Client: The target is a glyoxalase from Flavobacterium.

Target sequence: MNTRDTFISQLRGQAIGTISLESTMEESFQNETLRPILKLQNDLFTAAFASYIEKNKIDFETKTVEAKLVVIDNAIQKDIKFSNTMRGIIIGLFTAEEYAIYSKNTSSINKRMMSMLMERLKSQVQLF

Starting minibinder: DSRARIERGLARFEALSPEDQARLAGVYAFALEDELEEGYLRRRERGGVSDRELDRLFDAVMDPERPDPDAFVAFARLILQ

Modelled complex:
């Protein structure tokens, strides 16, 4: 493991969640790679989303909870530039070995990655 | 307080319609991610429940591609015990 990857692994910390005997590659990658990155980068994702809503002149604060969730859905699922930026932030913290795994499984990992990000952004709306 | 937050979130979630529960299970799980993980780790350390079953439930709760409202409620209740 090179110097960069050593620092990245230390910065991200250990796996979050569990690896059961029946975990798939996607579930293992989720818990070992994606969850630590998503937790570490949460403030950056929040800032990027705040910039997104300001740039698009969305009056987010006055919306109902349901309407806020729809805005987040649209940002992740329909705004290609925003979603690619978010994906880049996540992938930018992969080790070289993790990128090799990702590159062989891009469709499935992208889907899980973006689903996790979308749920994480939605979860920060005042639900209760 | 992690317990209090889990209790509030669970109560709010259980007041939702079944349709909204199905749609929002993942969102609620991620809103309580830190609290649920802390409860998971404490329950695993305490014992009294199969590690395999506890791990399976936690993985089901935190699966963003297959939100499972029944798993969320069952897991939240288990770690509040």
């Amino acid at each position: 493991m090179n110097t960069r990857d050593t620092f990245i692994s230390q910065l991200r910390g250990q796996a979050i969640g569990t690896i059961s005997l029946e975990s798939t590659m996607e579930e293992s990658f989720q818990n070992e790679t994606l969850r630590p990155i998503l937790k570490l980068q949460n403030d950056l994702f929040t800032a990027a989303f705040a910039s997104y809503i300001e740039k698009n002149k969305i009056d987010f604060e006055t919306k109902t909870v349901e309407a806020k969730l729809v805005v987040i859905d649209n940002a992740i699922q329909k705004d290609i530039k925003f979603s690619n930026t978010m994906r880049g932030i996540i992938i930018g913290l992969f080790t070289a070995e993790e990128y090799a795994i990702y590159s062989k499984n891009t469709s499935s990992i992208n889907k899980r990655m973006m689903s996790m990000l979308m749920e994480r952004l939605k979860s920060q709306v005042q639900l209760f | 307080d992690s317990r209090a937050r889990i209790e509030r979130g669970l109560a709010r979630f259980e007041a939702l319609s079944p349709e909204d529960q199905a749609r929002l299970a993942g969102v609620y799980a991620f809103a309580l991610e830190d609290e649920l993980e802390e409860g998971y780790l404490r329950r695993r350390e305490r014992g009294g429940v199969s590690d395999r079953e506890l791990d399976r439930l936690f993985d089901a709760v935190m699966d963003p591609e297959r939100p499972d409202p029944d798993a969320f409620v069952a897991f939240a209740r288990l770690i509040l015990q």

Consultant: Every structure and binding outcome here is a computer prediction, not a measurement.

Client: The first variant is A31M/Y40M. In the binder's second helix, Ala31 rests against the target's Ser123 and Phe128, and Tyr40 against its Thr18. How does it fare?

Consultant: The prediction is essentially unchanged, so the starting design remains the baseline. Met31 only grazes target Ser123, Leu127 and Phe128, and Met40 finds no lasting partner. Binder Arg5, Tyr28 and Leu32 also lose contact with Phe128. The contacts don't explain why those losses cost so little.

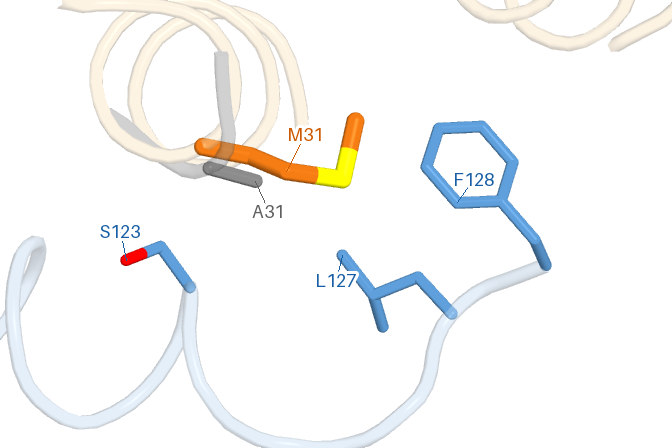
A31M beside target Ser123, Leu127 and Phe128, with the old side chain gray, the new one orange and target residues blue. In every panel, a dashed line is a polar contact in that particular model; the text follows the consensus of the predictions, so the two can differ.

Client: What about L10G/F30R? Binder Leu10, in helix 1, has no regular contact with the target, while Phe30, in helix 2, lies against target Glu119 and Arg120.

Consultant: It comes out far behind in the prediction, with no reliable placement on the target. Arginine may be repelled by Arg120, and glycine may destabilize helix 1. Either swap could be responsible.

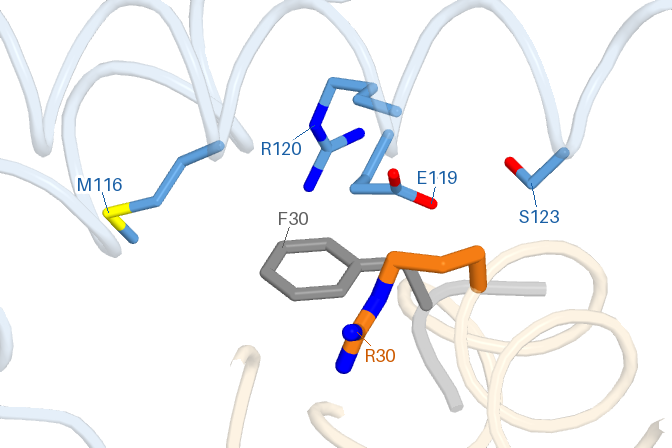
F30R with target Met116, Glu119, Arg120 and Ser123.

Client: E33R changes a helix 2 glutamate that forms salt bridges with target Arg35 and Arg120 and also touches Lys39. What happens?

Consultant: The modelled interaction gets weaker, and the binder's position becomes uncertain. The likely cause is the charge reversal, which puts a positive side chain among three positive target residues.

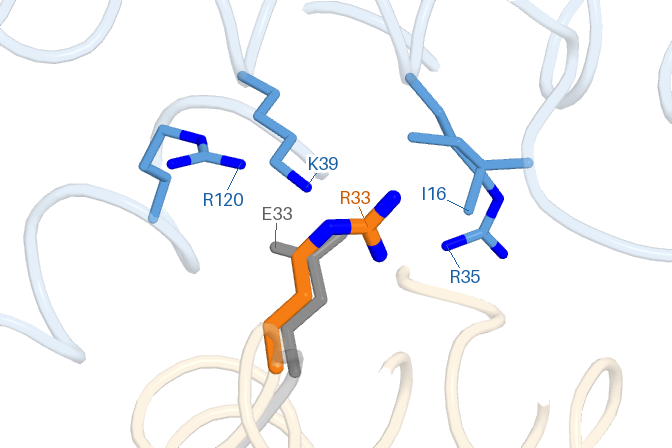
E33R with target Ile16, Arg35, Lys39 and Arg120.

Client: And R12W/F30H? Binder Arg12 reaches from helix 1 to target Phe128, and Phe30 again starts against Glu119 and Arg120.

Consultant: That variant is far inferior by the score, and no dependable binding arrangement emerges. Histidine is smaller and more polar than phenylalanine, so it may cover the carbon stretches of those target side chains poorly. A bulky Trp12 could also be at fault.

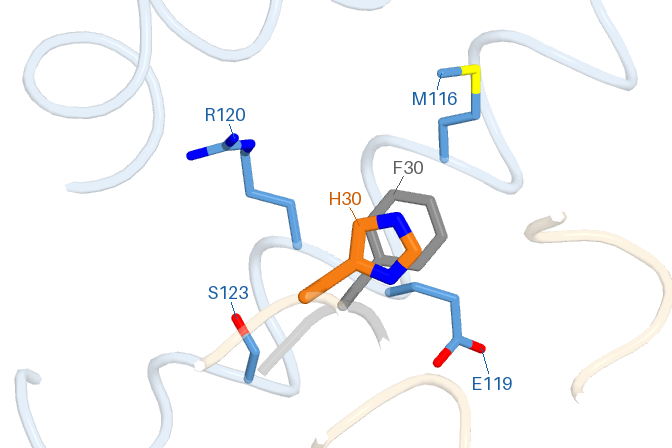
F30H with target Met116, Glu119, Arg120 and Ser123.

Client: In helix 3, binder Met62 only brushes target Gln30 and Arg35. What does M62F do?

Consultant: The modelled interaction gets much stronger, and this becomes the baseline. Phe62 settles against Arg35 and makes a backbone hydrogen bond with Gln30. A flat, rigid ring probably offers the arginine a better packing surface than flexible methionine does. The ring cannot form that hydrogen bond itself, but it may help position the main chain.

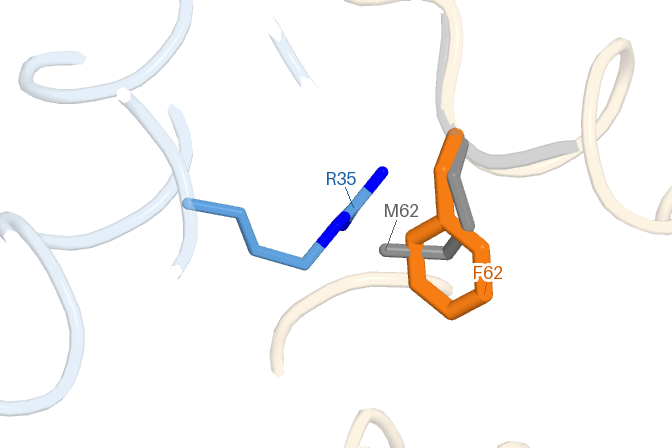
M62F beside target Arg35.

Client: With Phe62 in place, how does E65W do? Binder Glu65 sits in a loop, lying along target Lys111 and Arg112 and forming salt bridges with both.

Consultant: It is inferior by the score, so it is dropped. Trp65 still touches both residues but cannot pair with their charges. Binder Asp59 gains a hydrogen bond to the backbone of target Thr18, yet Phe62 loses its bond to Gln30, and binder Glu33 and Glu37 lose packing against Lys39 and Ile16, respectively. The large ring may shift the binder, and the lost charge may contribute.

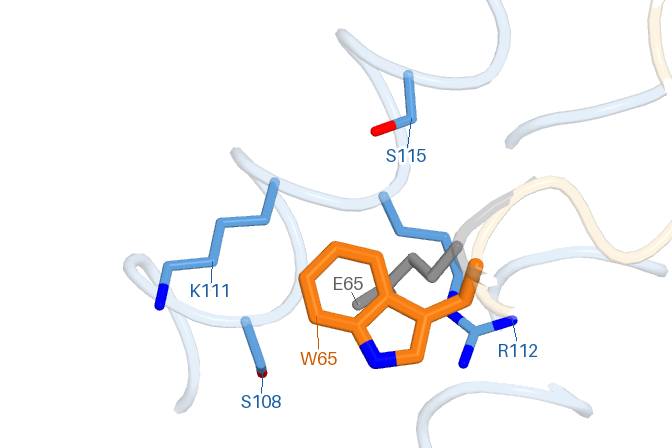
E65W with target Ser108, Lys111, Arg112 and Ser115.

Client: D63N/E65L replaces that same glutamate together with Asp63, which bridges from helix 3 to target Arg112. What is the result?

Consultant: The pair comes out ahead in the prediction, and both swaps join M62F in the baseline. Leu65 lies against Lys111 and Arg112, while Asn63 has only a glancing contact with Arg112. These salt bridges therefore appear dispensable. Leucine may fit the carbon chains of the two basic residues more easily than tryptophan, but the gain could equally come from Asn63.

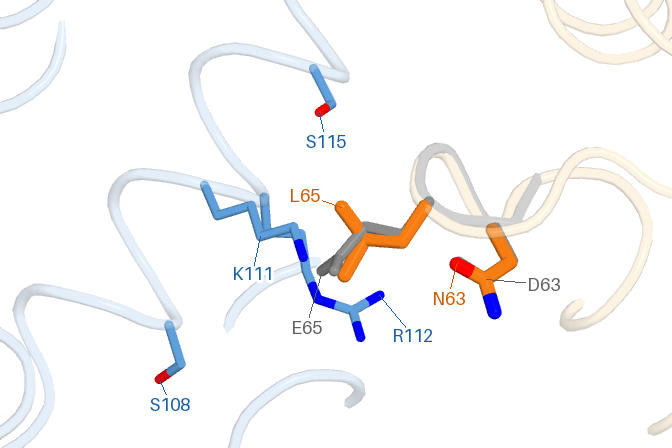
D63N/E65L with target Ser108, Lys111, Arg112 and Ser115.

Client: Binder Gly26, in helix 2, hardly reaches target Glu119. How about G26R?

Consultant: This one is superior by the score and is carried into the baseline. Arg26 runs alongside Glu119 and forms a salt bridge with it, which plausibly explains the gain, and arginine also suits a helix better than glycine. Other contacts shift too. Binder Leu24 meets target Leu69, and Val27 trades its backbone hydrogen bond with Glu119 for packing. Binder Arg52 loses its bridge to target Glu22, and Arg23 ends up near the target's similarly charged Lys122.

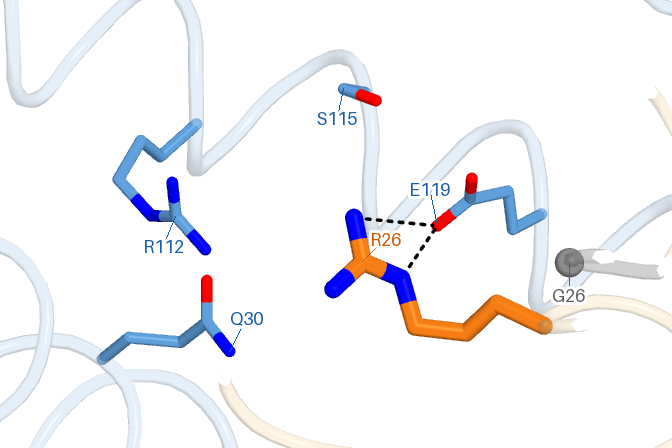
G26R with target Gln30, Arg112, Ser115 and Glu119.

Client: Y28L alters a helix 2 tyrosine that leans on target Leu127 and Phe128. Where does that land?

Consultant: Far behind the baseline in the prediction. Leu28 keeps Phe128 but no longer reaches Leu127. Binder Arg5 also comes off Phe128, and Leu24 off Leu69, although the Arg52 salt bridge returns. Being hydrophobic seems insufficient here, and the tyrosine's length and broad ring are probably needed to span both target residues.

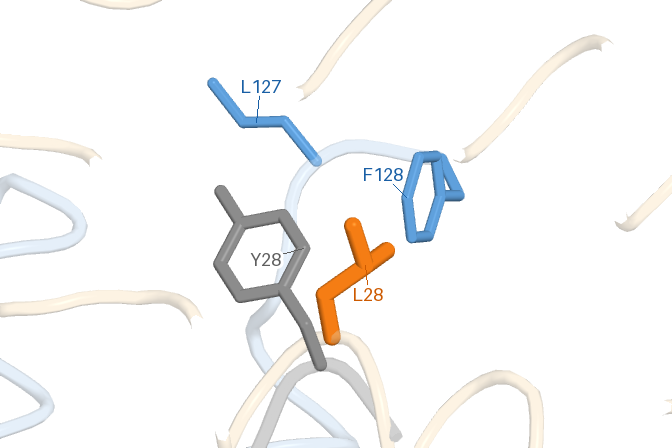
Y28L with target Leu127 and Phe128.

Client: Its neighbor Val27 nestles against target Glu119, Lys122 and Ser123. What comes of V27I?

Consultant: The modelled interaction weakens. Ile27 touches the same three residues, but binder Leu24 loses target Leu69 and Phe30 loses target Met116. The extra carbon may wedge helix 2 away from a spot that valine already fills.

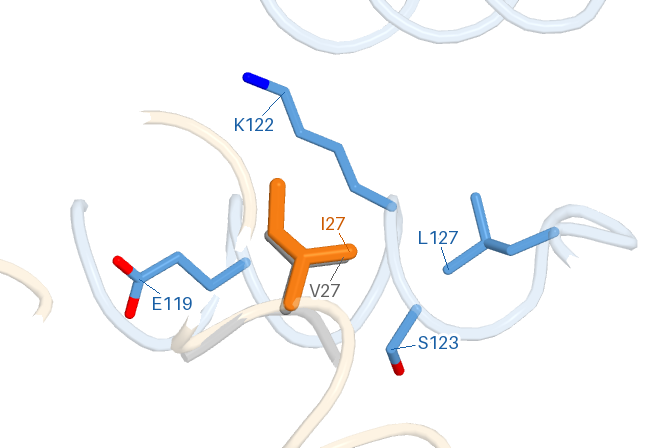
V27I with target Glu119, Lys122, Ser123 and Leu127.

Client: And P64A? This proline, in the loop after helix 3, makes only light contact with target Gln30 and Arg112.

Consultant: By the score it is far inferior, and the binder can no longer be placed with confidence. Such light contacts hardly account for that. Proline restricts the backbone, so it may hold the loop in a shape that presents binder Phe62, Asn63 and Leu65 to the target.

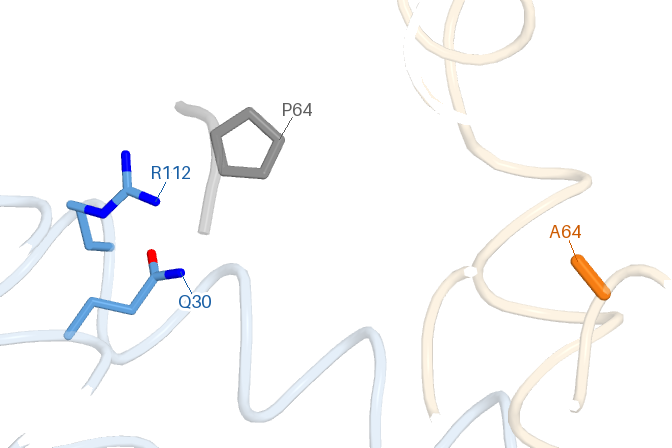
P64A laid onto the earlier design's pose, with target Gln30 and Arg112.

Client: G39E/A71E changes Gly39 in helix 2 and Ala71 in helix 4, neither of which consistently touches the target. How does it compare?

Consultant: It falls behind in the prediction. Neither glutamate finds a target partner, and binder Tyr40 loses contact with target Gly17. Any effect is probably indirect, through the binder's shape or charge, and this variant cannot separate the two swaps.

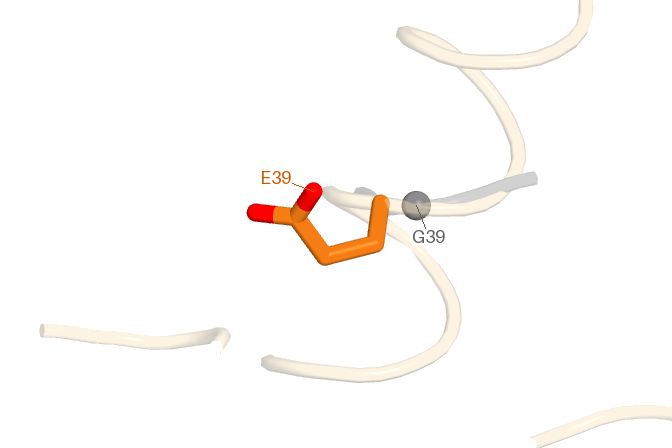
G39E, with no target residue near enough to be drawn.

Client: What about S2R/V27I? Ser2, in helix 1, has no stable target contact, and Val27 sits against Glu119, Lys122 and Ser123.

Consultant: The result is a weaker modelled interaction. Arg2 stays unengaged, Ile27 keeps its three partners, and the contacts with target Leu69 and Met116 disappear again. This mirrors V27I alone, suggesting that isoleucine is the cause and Arg2 does not compensate.

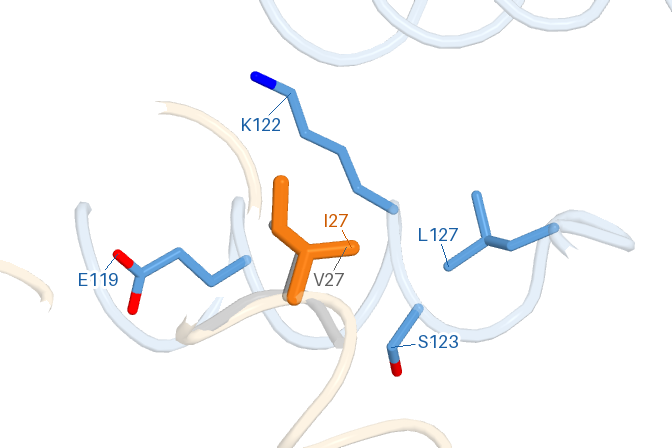
V27I beside target Glu119, Lys122, Ser123 and Leu127.

Client: Binder Ala25 is in helix 2 and has no persistent partner on the target. What does A25V give?

Consultant: A much weaker modelled interaction. Val25 does not engage the target either, yet binder Leu24 and Phe30 lose Leu69 and Met116. Valine branches close to the backbone and suits helices less well than alanine, so it may distort this helix or crowd the binder's interior. The contacts alone don't explain the size of the drop.

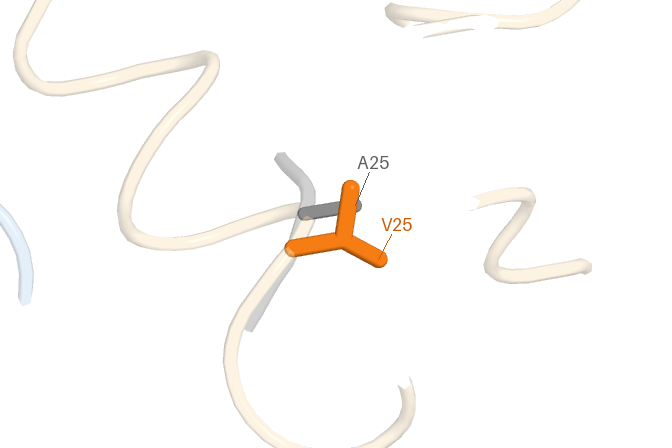
A25V, with no target residue close enough to show.

Client: How does G39E do by itself, again replacing a glycine with no regular target contact?

Consultant: It too is inferior by the score, so this swap is unfavorable even without A71E. Glu39 remains unpartnered, while binder Leu24 loses target Leu69 and Asn63 loses target Asn31. A small shift of the whole binder is possible, but the contacts offer no clear cause.

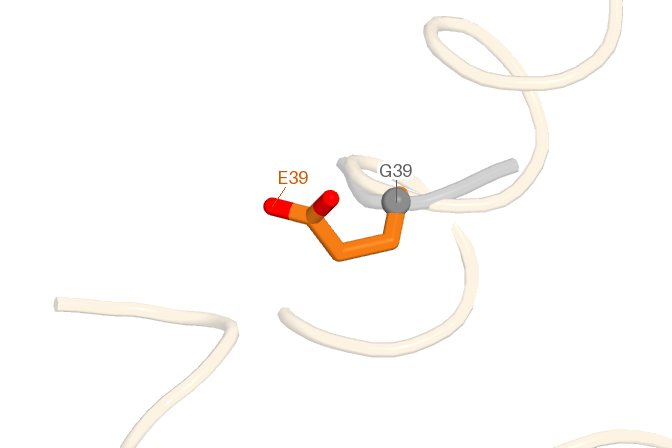
G39E, without any target residue in drawing range.

Client: Consider F30R/Y40W. In the baseline, binder Phe30 covers target Met116, Glu119 and Arg120, and Tyr40 rests on target Ile16 and Gly17. What is predicted?

Consultant: It comes out far behind, with no trustworthy bound arrangement. All three variants that replace Phe30 fare this way, which points to a need for its nonpolar ring. Each includes a second swap, however, so Trp40 may share the blame here.

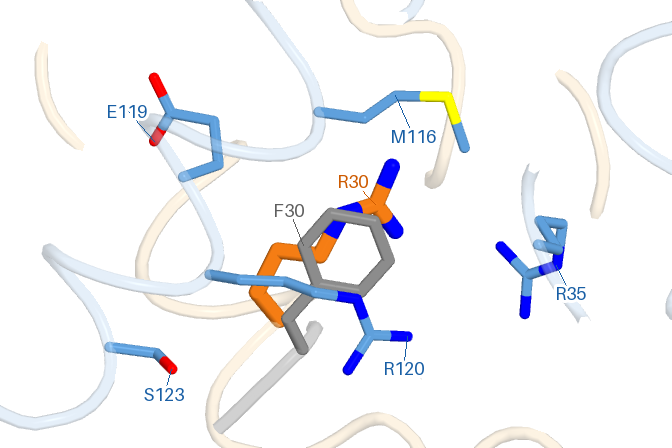
F30R with target Arg35, Met116, Glu119, Arg120 and Ser123.

Client: Binder Pro67, in the loop before helix 4, just skims target Glu119. What happens with P67G?

Consultant: The modelled interaction gets far weaker, and the baseline stands. Gly67 has no lasting target contact, binder Leu24 loses Leu69, and Tyr40 loses Ile16. Binder Pro64 gains packing against target Arg112 and Met116, and Arg52 regains its bridge to Glu22, but these do not make up the difference. Glycine probably leaves the loop too flexible.

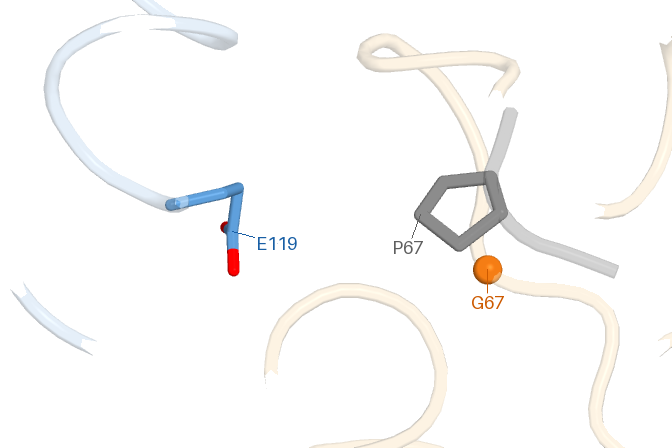
P67G beside target Glu119.

Client: Which design is best overall?

Consultant: The one carrying G26R/M62F/D63N/E65L. It is far ahead of the start in the prediction, and its interface is modelled with confidence.

Final sequence: DSRARIERGLARFEALSPEDQARLARVYAFALEDELEEGYLRRRERGGVSDRELDRLFDAVFNPLRPDPDAFVAFARLILQ

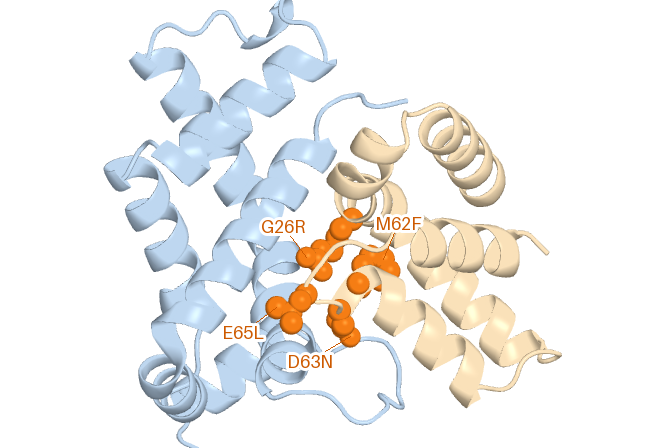
The final complex, with the target pale blue, the binder pale orange and the side chains of G26R/M62F/D63N/E65L as orange spheres.

Client: So what does this target want from a binder?

Consultant: The predictions favor a closely fitted helix 2. That means arginine at binder position 26 to pair with target Glu119, a compact valine at 27, tyrosine at 28 across Leu127 and Phe128, and probably phenylalanine at 30 over Met116, Glu119 and Arg120. Position 33 favors an acid facing target Arg35 and Arg120. Binder Asp34 and Glu37 also form salt bridges to that basic patch, at Lys39, though no variant tests them.

Beyond that helix, the largest predicted gain comes from phenylalanine at 62, against target Arg35. Binder Asn63 and Leu65 are favored as a pair, ending up against target Gln30, Asn31 and Arg112, so not every basic residue on the target needs an acidic partner.

The predictions argue against a positive charge at 33, extra bulk at 25 or 27, leucine at 28, glutamate at 39 and tryptophan at 65. They also favor keeping binder Pro64 and Pro67, which touch little of the target but probably hold their loop in shape.